# Mutating an antibody Fv against a STAS/SEC14 domain protein

The target is a STAS/SEC14 domain-containing protein from the PVC group of bacteria, and the sequence used may be just one domain of it.

Target: MPFNIEYDTDEDIIVSTFIGEITMTVVKEYLAALLPVLEETRCRKLLSDSRNGELKLSSIDILNFPKIAKASPLTENLKRAVLTKPGMSGYELYESISMTHGQNVKLFKTRAEAIAWLQADH

Starting Fv: VH: EVQLVESGGGLVQPGGSLRLSCAASGYTFSDLNVHWVRQAPGKGLEWIGGIYTGVGYIIFSPKFKGRFTISADTSKNTAYLQMNSLRAEDTAVYYCARFDIASPDDYWGQGTLVTVSS VL: DIQMTQSPSSLSASVGDRVTITCRASSSVSVGIAHWYQQKPGKAPKLLIYSTSKLASGVPSRFSGSRSGTDFTLTISSLQPEDFATYYCQQRDFRTGPITFGQGTKVEIK

The predicted pose of the binder on its target:
């Protein structure tokens, strides 16, 4: 599978790890898998580790992602940290468009910074 | 306020079919996420399956896959449980429930009784 | 499949007693979360404890939940007359698997 979803009970954070190409098909499969995890954990803090994933979405796909996310569990109440590597394309656009549509998303380069932000009461 | 109301229960003969409805009101209608749970008389709770209309996903307990189907009509905010090839052991109160993703609350209907008997 | 085994299956206790109900998962695949439901006769279940230890809305502080390994515990620190009910633990296979309820524990007031 191109992704794995885990729940860290100590941190109270859902951790999604992506490996390989992240196409629109993968995104839709991921959102379907994420919803039961959100129901079971009642957790509102999501760490998306994309450091070993490659975003294979067109600019049009990225611009339309907030509409797809709105029809899914990725609501404004879900705090999402995204781990990327330097030089990965598309993630800055993704962050910008998501924030413009009121989604609580931020990019990070280290796990420690991402977790600290997820645990902040803001 | 969120409300769920089941309907469609009743008496049915073995081998018969019945469709239950779960009408939802009082919350955002961007999706309709509903689970079906049953309880045989004097017995515990048993999960049947669920539907997530926003992502187009349906999940079943392996026990019920093939005999029962779950569907929804989002324009009516209503989920359905179609039960086929009914047996005496399917006699139960059938609940629909929403396990709220946005808050620490659950919403359950009042239940509808299905009796499978000759 | 994950099976949840509750113990005891029933108990009798007096008002003011400390009551403990244990729910054991059959597999270590568990995400480490359980929910607890209270059900009174003729009523739908009511969420009591979510995410192992968090109180649902309006639930009195005499209720608490905890975990040790695959064992989950519901505790009522001082049993009240309104706590007569059947209690169910519930868990879900974390990877989009089935929801499973324990068989229930009936609590009777002496």
């Amino acid at each position: 599978m191109p992704f794995n979803i885990e729940y860290d009970t100590d941190e109270d954070i859902i951790v999604s790890t992506f490996i390989g190409e992240i196409t629109m098909t993968v995104v839709k499969e991921y959102l379907a898998a994420l919803l039961p995890v959100l129901e079971e954990t009642r957790c509102r803090k999501l760490l998306s580790d994309s450091r070993n994933g490659e975003l294979k979405l067109s600019s049009i796909d990225i611009l339309n992602f907030p509409k797809i996310a709105k029809a899914s569990p990725l609501t404004e109440n879900l705090k999402r940290a995204v781990l990327t590597k330097p030089g990965m394309s598309g993630y800055e656009l993704y962050e910008s468009i998501s924030m413009t549509h009121g989604q609580n998303v931020k990019l990070f380069k280290t796990r420690a910074e991402a977790i600290a932000w997820l645990q902040a009461d803001h | 306020e969120v409300q769920l109301v089941e309907s469609g229960g009743g008496l049915v003969q073995p081998g018969g079919s019945l469709r239950l409805s779960c009408a939802a009101s009082g919350y955002t209608f961007s999706d309709l996420n509903v689970h079906w749970v049953r309880q045989a008389p004097g017995k515990g709770l048993e999960w049947i399956g669920g539907i997530y209309t926003g992502v187009g996903y349906i999940i079943f307990s392996p026990k019920f896959k093939g005999r029962f189907t779950i569907s929804a009509d989002t324009s009516k905010n209503t989920a359905y449980l179609q039960m086929n090839s009914l047996r005496a052991e399917d006699t139960a109160v059938y609940y629909c429930a929403r396990f709220d993703i946005a808050s620490p609350d659950d919403y359950w209907g009042q239940g509808t009784l299905v009796t499978v008997s000759s | 499949d994950i099976q949840m085994t509750q113990s005891p299956s029933s108990l009798s206790a007096s008002v003011g007693d400390r009551v403990t109900i244990t729910c054991r998962a059959s597999s270590s695949v568990s995400v480490g979360i359980a929910h607890w439901y209270q059900q009174k006769p003729g009523k739908a279940p009511k969420l009591l404890i979510y995410s192992t230890s968090k109180l649902a809305s309006g639930v009195p502080s005499r209720f608490s939940g905890s975990r040790s390994g695959t064992d989950f515990t519901l505790t009522i620190s001082s049993l009240q007359p309104e706590d007569f009910a059947t209690y169910y633990c519930q868990q879900r296979d974390f990877r989009t698997g089935p929801i499973t309820f324990g068989q229930g524990t009936k609590v009777e007031i002496k």

The site centres on a target helix running through Leu35, Glu39 and Glu40, followed by a loop bearing Arg42 and Arg44. Numbering is sequential along each chain, rather than by an antibody scheme. All structures and binding outcomes here are computed, not measured. Each step is compared with the reference, the best design up to that point.

## Step 1: heavy Ile101→Met + light Arg92→Glu

Heavy Ile101 rests against target Leu35, Leu38 and Glu39, and its backbone hydrogen-bonds to Arg44. Light Arg92 forms a salt bridge with target Glu39 and contacts Pro36 and Glu40.

The pair ranks far worse and is dropped. No reliable complex emerges. Placing a negative charge beside two target glutamates is a plausible cause, though the methionine may contribute.

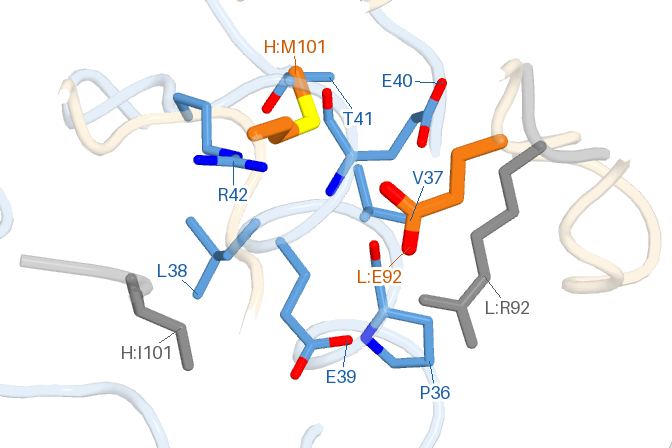
Heavy Ile101→Met + light Arg92→Glu overlaid on the earlier pose near target Glu39 and Glu40, with old side chains gray, new ones orange and target residues blue. Only one of the repeated predictions is pictured each time, with dashes for its possible hydrogen bonds; the text goes by what most predictions agree on, which may be fewer bonds.

## Step 2: light Ile99→Leu

Light Ile99, in CDR-L3, makes no lasting contact with the target.

The ranking is essentially unchanged, so the reference stays. The similarly hydrophobic leucine makes no steady contact either.

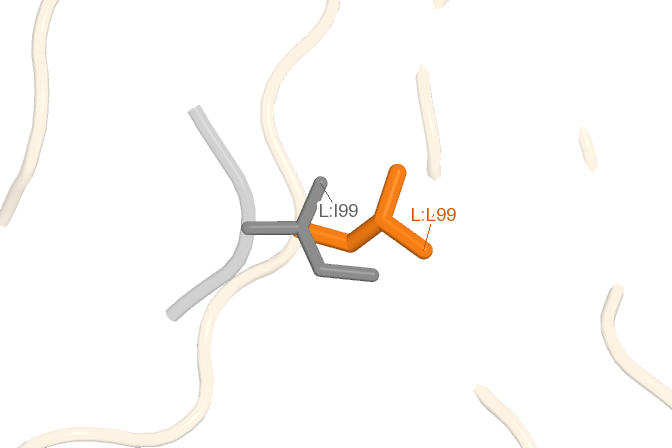
Light Ile99→Leu, with no target residue near enough to draw.

## Step 3: heavy Asp31→Ser + heavy Gly54→Ser

Heavy Asp31 in CDR-H1 has no stable partner, while heavy Gly54 in CDR-H2 grazes target Ala71.

Together these mutations are predicted to boost binding and become the reference. Ser54 hydrogen-bonds to the backbone of target Ala71 and lies against Ala71 and Ser72, both of which Ser31 brushes. Small polar side chains seem to suit this exposed backbone, although neither serine is tested alone.

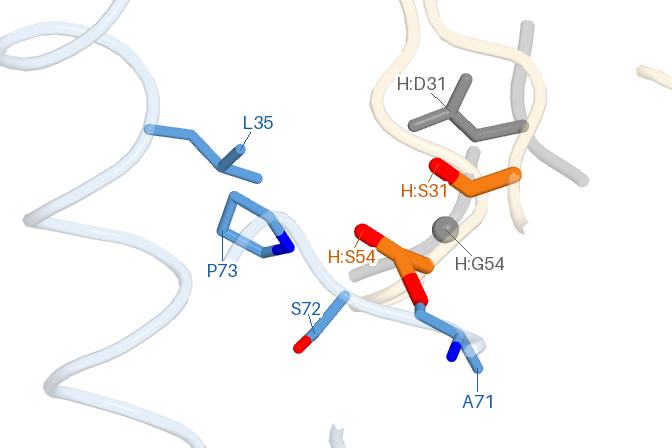
Heavy Asp31→Ser + Gly54→Ser beside target Ala71, Ser72 and Pro73.

## Step 4: heavy Val55→Ala + light His35→Gly

Heavy Val55 covers a hydrophobic patch of target Leu31, Ala32 and Leu35. Light His35 hydrogen-bonds to the backbone of target Glu40.

This variant ranks far below the reference and is discarded. Its docking is uncertain. Trimming both side chains presumably sacrifices nonpolar packing and a polar anchor at once.

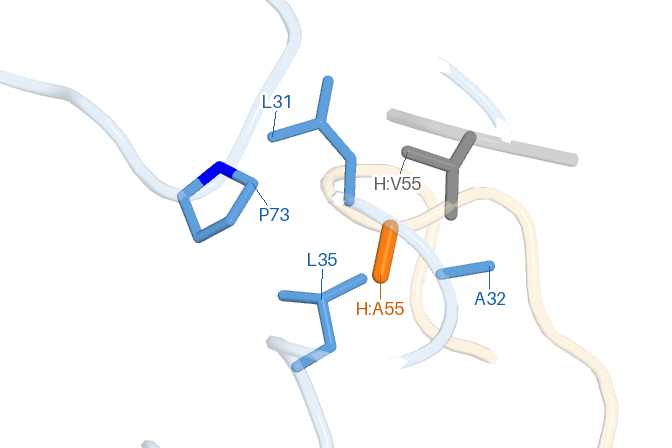
Heavy Val55→Ala overlaid on the earlier pose near target Leu31, Ala32 and Leu35.

## Step 5: heavy Ala102→Gly

Heavy Ala102, in CDR-H3, makes a backbone hydrogen bond to target Arg44 and touches Asn77.

Predicted binding holds about level, and alanine stays. Glycine only skims target Arg42, Cys43 and Arg44, and light Val31 loses target Tyr7. These contacts appear dispensable here.

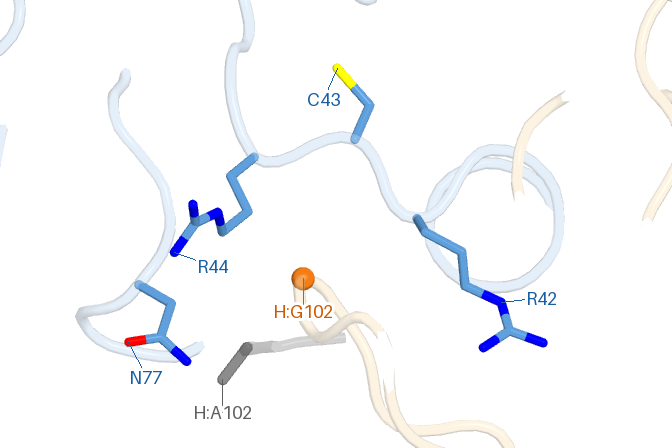
Heavy Ala102→Gly near target Arg42, Cys43, Arg44 and Asn77.

## Step 6: heavy Ala102→Phe

The same alanine, next to target Arg44 and Asn77, now gives way to a large aromatic ring.

The ranking hardly moves, leaving the reference in place. Phenylalanine keeps the backbone bond and leans on target Arg44 and Leu78. With glycine and phenylalanine both tolerated, size seems to matter little in this background.

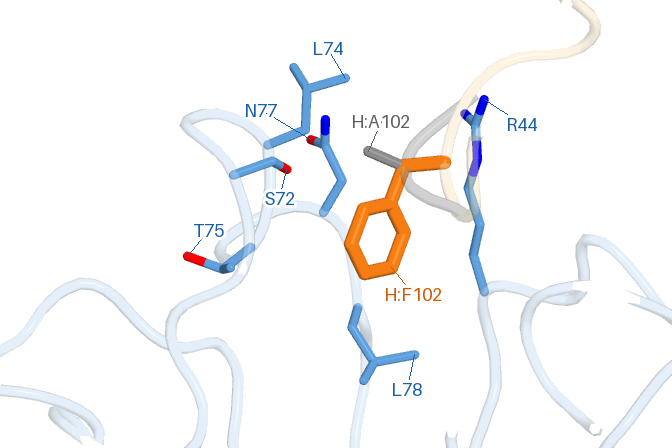
Heavy Ala102→Phe near target Arg44, Asn77 and Leu78.

## Step 7: heavy Gly56→Asp + light Phe94→Leu

Heavy Gly56 has no persistent target contact. Light Phe94, in CDR-L3, sits against target Val37.

The combination ranks better and is carried forward. Leu94 meets target Pro36, while Asp56 finds no partner. Heavy Asp100 gains a backbone hydrogen bond to target Arg42. Light Arg92 trades its salt bridge with target Glu39 for a bond to that residue's backbone and approaches the like-charged Arg42. The smaller leucine may let the loops resettle, but the contacts do not single out either mutation.

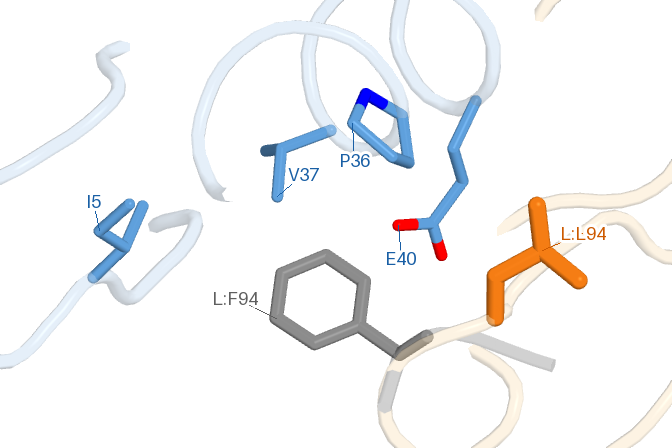
Light Phe94→Leu beside target Pro36, Val37 and Glu40.

## Step 8: heavy Asp106→Gln + light Arg92→Glu

Heavy Asp106 forms a salt bridge with target Arg42. Light Arg92 contacts target Glu39 and Glu40.

These mutations are predicted to diminish binding sharply and are rejected. The Fv has no dependable placement. Both plausibly spoil the charge match, since glutamine neutralizes an arginine's partner and glutamate faces other acids.

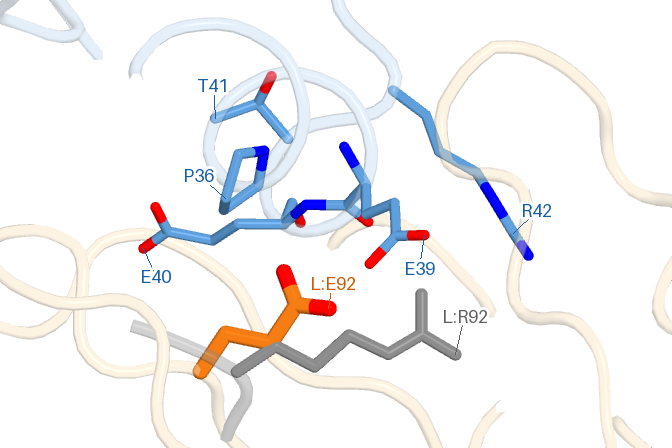
Light Arg92→Glu overlaid on the earlier pose near target Glu39, Glu40 and Arg42.

## Step 9: light Ala56→Gly

Light Ala56, in CDR-L2, lies away from the target.

The variant ranks alongside the reference, which stands. Glycine is also out of reach, so the lost methyl group probably matters little.

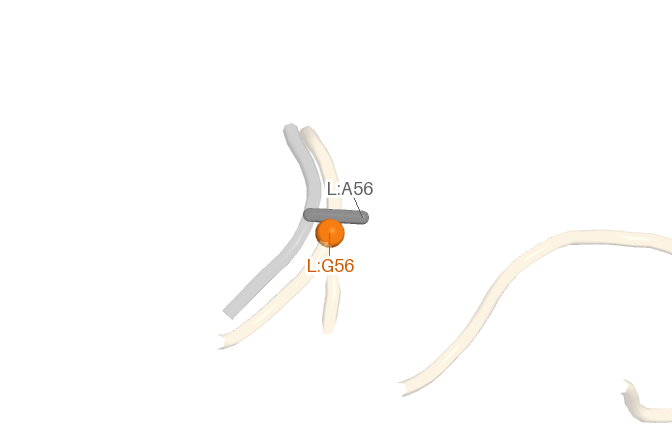
Light Ala56→Gly, with no target residue in drawing range.

## Step 10: heavy Tyr57→Phe + heavy Phe99→Leu

Heavy Tyr57 lightly touches target Ala32 and Pro36, and heavy Phe99 presses against target Glu39.

The result ranks much worse, so both originals remain. Phe57 settles on target Ala32, but Leu99 scarcely reaches Glu39, and light Arg92 loses its bond to the Glu39 backbone. Looser packing around this glutamate could be responsible, as could the missing tyrosine hydroxyl.

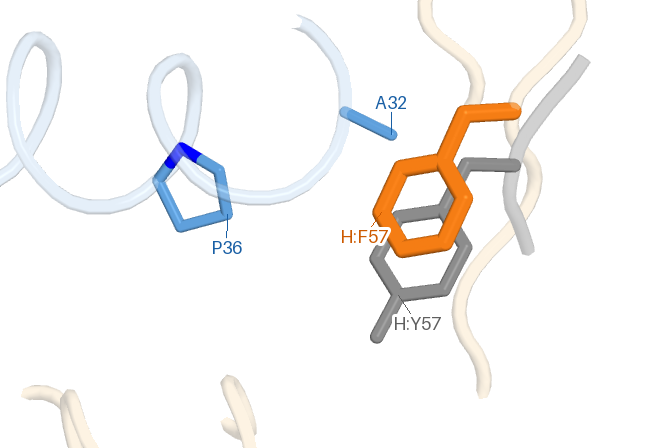
Heavy Tyr57→Phe near target Ala32 and Pro36.

## Step 11: heavy Ser30→Thr

Heavy Ser30 makes glancing contact with target Lys70 and Ser72.

No clear change in binding is predicted, and serine is retained. Threonine loses those faint contacts, while heavy Ser103 gains a backbone bond to target Arg42. Position 30 looks peripheral.

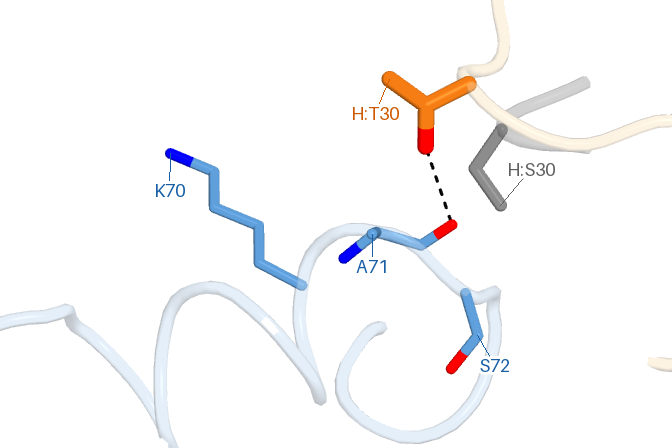
Heavy Ser30→Thr near target Lys70, Ala71 and Ser72.

## Step 12: light Arg92→Leu

Light Arg92 bonds to the backbone of target Glu39 and rests on Glu40, with the positive Arg42 nearby.

On its own, this mutation ranks far worse and is set aside. No convincing complex forms. Leucine offers neither charge nor side-chain hydrogen bonds, so the acidic helix probably needs arginine's long, positive group. That also fits both variants containing Glu92.

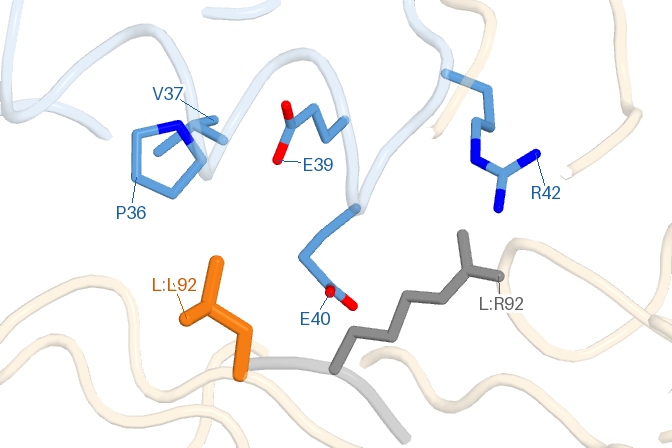
Light Arg92→Leu near target Glu39, Glu40 and Arg42.

## Step 13: light Ile33→Pro

Light Ile33, in CDR-L1, lies against target Tyr7 and Thr41.

Proline is predicted to boost binding and joins the reference. It contacts target Glu40 and Thr41, and light Arg92 and Asp93 lose their close approaches to like charges. Across the interface, heavy Phe29 reaches target Ser72 and Pro73, and heavy Ser31 bonds backbone to backbone with Ala71. Proline's rigid ring may shape the loop so that the whole Fv seats differently.

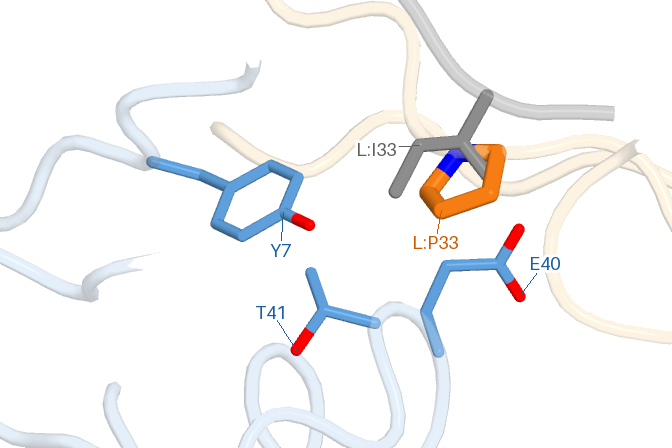
Light Ile33→Pro beside target Tyr7, Glu40 and Thr41.

## Step 14: heavy Ala102→Gly

The mutation from step 5 returns in a reference where heavy Ala102 has no steady target contact.

This time it ranks better and is adopted. Gly102 just brushes target Pro73, heavy Phe29 adds Ala71, and heavy Ile101 leaves Arg42 and Arg44. Glycine's flexibility may help CDR-H3 accommodate the altered seating. A mutation that is neutral in one background can be worth revisiting in another.

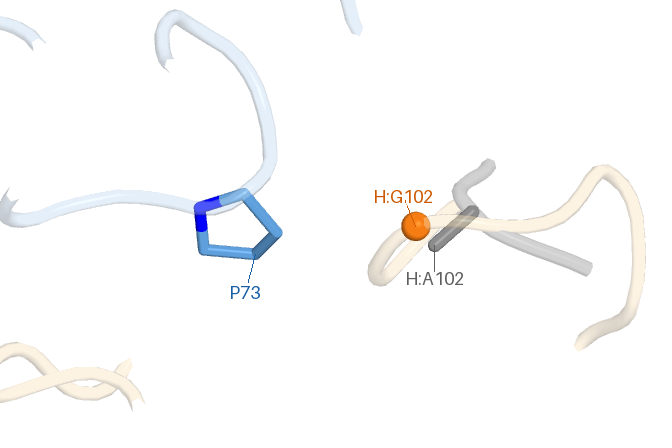
Heavy Ala102→Gly near target Pro73.

## Step 15: heavy Tyr57→Gln + light Pro33→Ile

Heavy Tyr57 rests on target Ala32. Light Pro33, here reverted to isoleucine, contacts target Tyr7, Glu40 and Thr41.

Predicted binding is greatly diminished, and the reference is kept. Gln57 adds a hydrogen bond to the backbone of target Ala32, and Ile33 touches the same residues as proline. However, heavy Phe29 loses target Ala71, Ser72 and Glu76. This fits proline influencing the overall seating, though losing the tyrosine ring may also hurt.

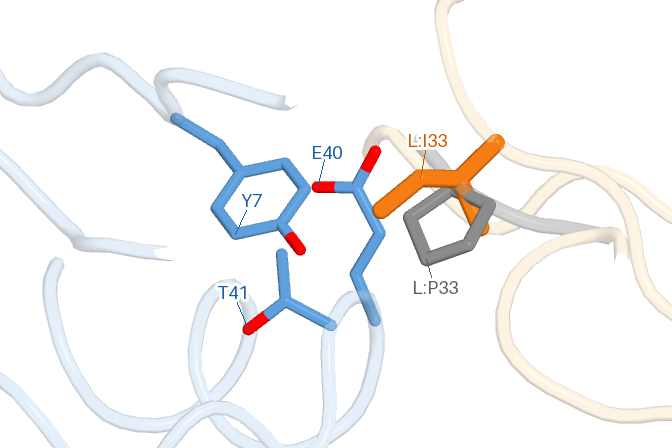
Light Pro33→Ile beside target Tyr7, Glu40 and Thr41.

## Step 16: light Val31→Ile + light Ala34→Val

Neither of these CDR-L1 residues consistently touches the target in the reference.

The bulkier pair ranks worse and is not kept. Neither gains a contact, and heavy Phe29 loses target Ala71. The local contacts offer no explanation.

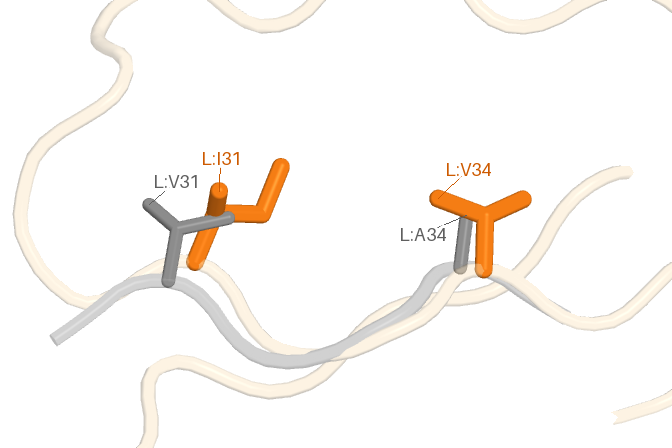
Light Val31→Ile + Ala34→Val, with no target residue close enough to show.

## Step 17: heavy Gly102→Asp + heavy Asp106→Ala

Heavy Gly102 grazes target Pro73, while heavy Asp106 pairs with target Arg42.

The variant ranks far worse and is dropped. Asp102 forms a salt bridge with target Arg44, but Ala106 has no partner, and heavy Phe29 leaves target Ala71, Ser72 and Pro73. The new bridge apparently cannot offset losing the old one, the glycine, or both.

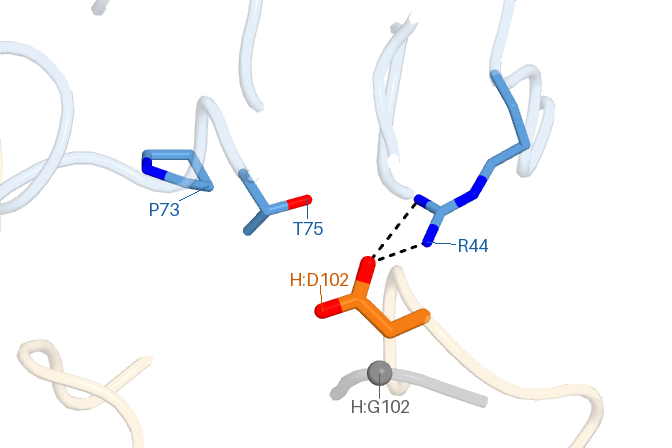
Heavy Gly102→Asp near target Arg44, Pro73 and Thr75.

## The resulting design

The best design is the reference from step 14, which ranks far above the start and has a confidently predicted interface. It carries heavy Asp31→Ser + Gly54→Ser + Gly56→Asp + Ala102→Gly and light Ile33→Pro + Phe94→Leu.

Final Fv: VH: EVQLVESGGGLVQPGGSLRLSCAASGYTFSSLNVHWVRQAPGKGLEWIGGIYTSVDYIIFSPKFKGRFTISADTSKNTAYLQMNSLRAEDTAVYYCARFDIGSPDDYWGQGTLVTVSS VL: DIQMTQSPSSLSASVGDRVTITCRASSSVSVGPAHWYQQKPGKAPKLLIYSTSKLASGVPSRFSGSRSGTDFTLTISSLQPEDFATYYCQQRDLRTGPITFGQGTKVEIK

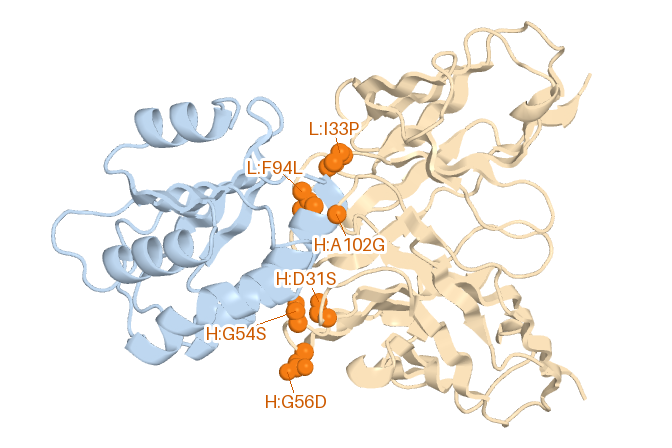
The whole final complex, with the target pale blue, the binder pale orange and side chains that differ from the start as orange spheres.

## What this target wants

The predictions favor positive and hydrogen-bonding side chains around target Glu39 and Glu40. Light Arg92 has the clearest support, joined by heavy His35 and Tyr52 and light His35 and Gln90. The neighbouring target arginines take acids: heavy Asp106 pairs with Arg42 and heavy Asp100 with Arg44.

Nonpolar packing surrounds this charged centre. Heavy Val55 and Tyr57 cover target Leu31, Ala32 and Leu35, heavy Phe99 lies against Glu39, and light Leu94 meets Val37. At target Ala71 to Pro73, the models favor a small polar residue at heavy 31 beside the ring of heavy Phe29. They also prefer proline at light 33 and, in that background, glycine at heavy 102, probably for loop shape.

Above all, the predictions argue against leucine or an acid at light 92. On evidence from paired mutations only, they also discourage neutralizing heavy Asp106, shrinking heavy Val55, heavy Phe99 or light His35, replacing heavy Tyr57, and enlarging light 31 and 34.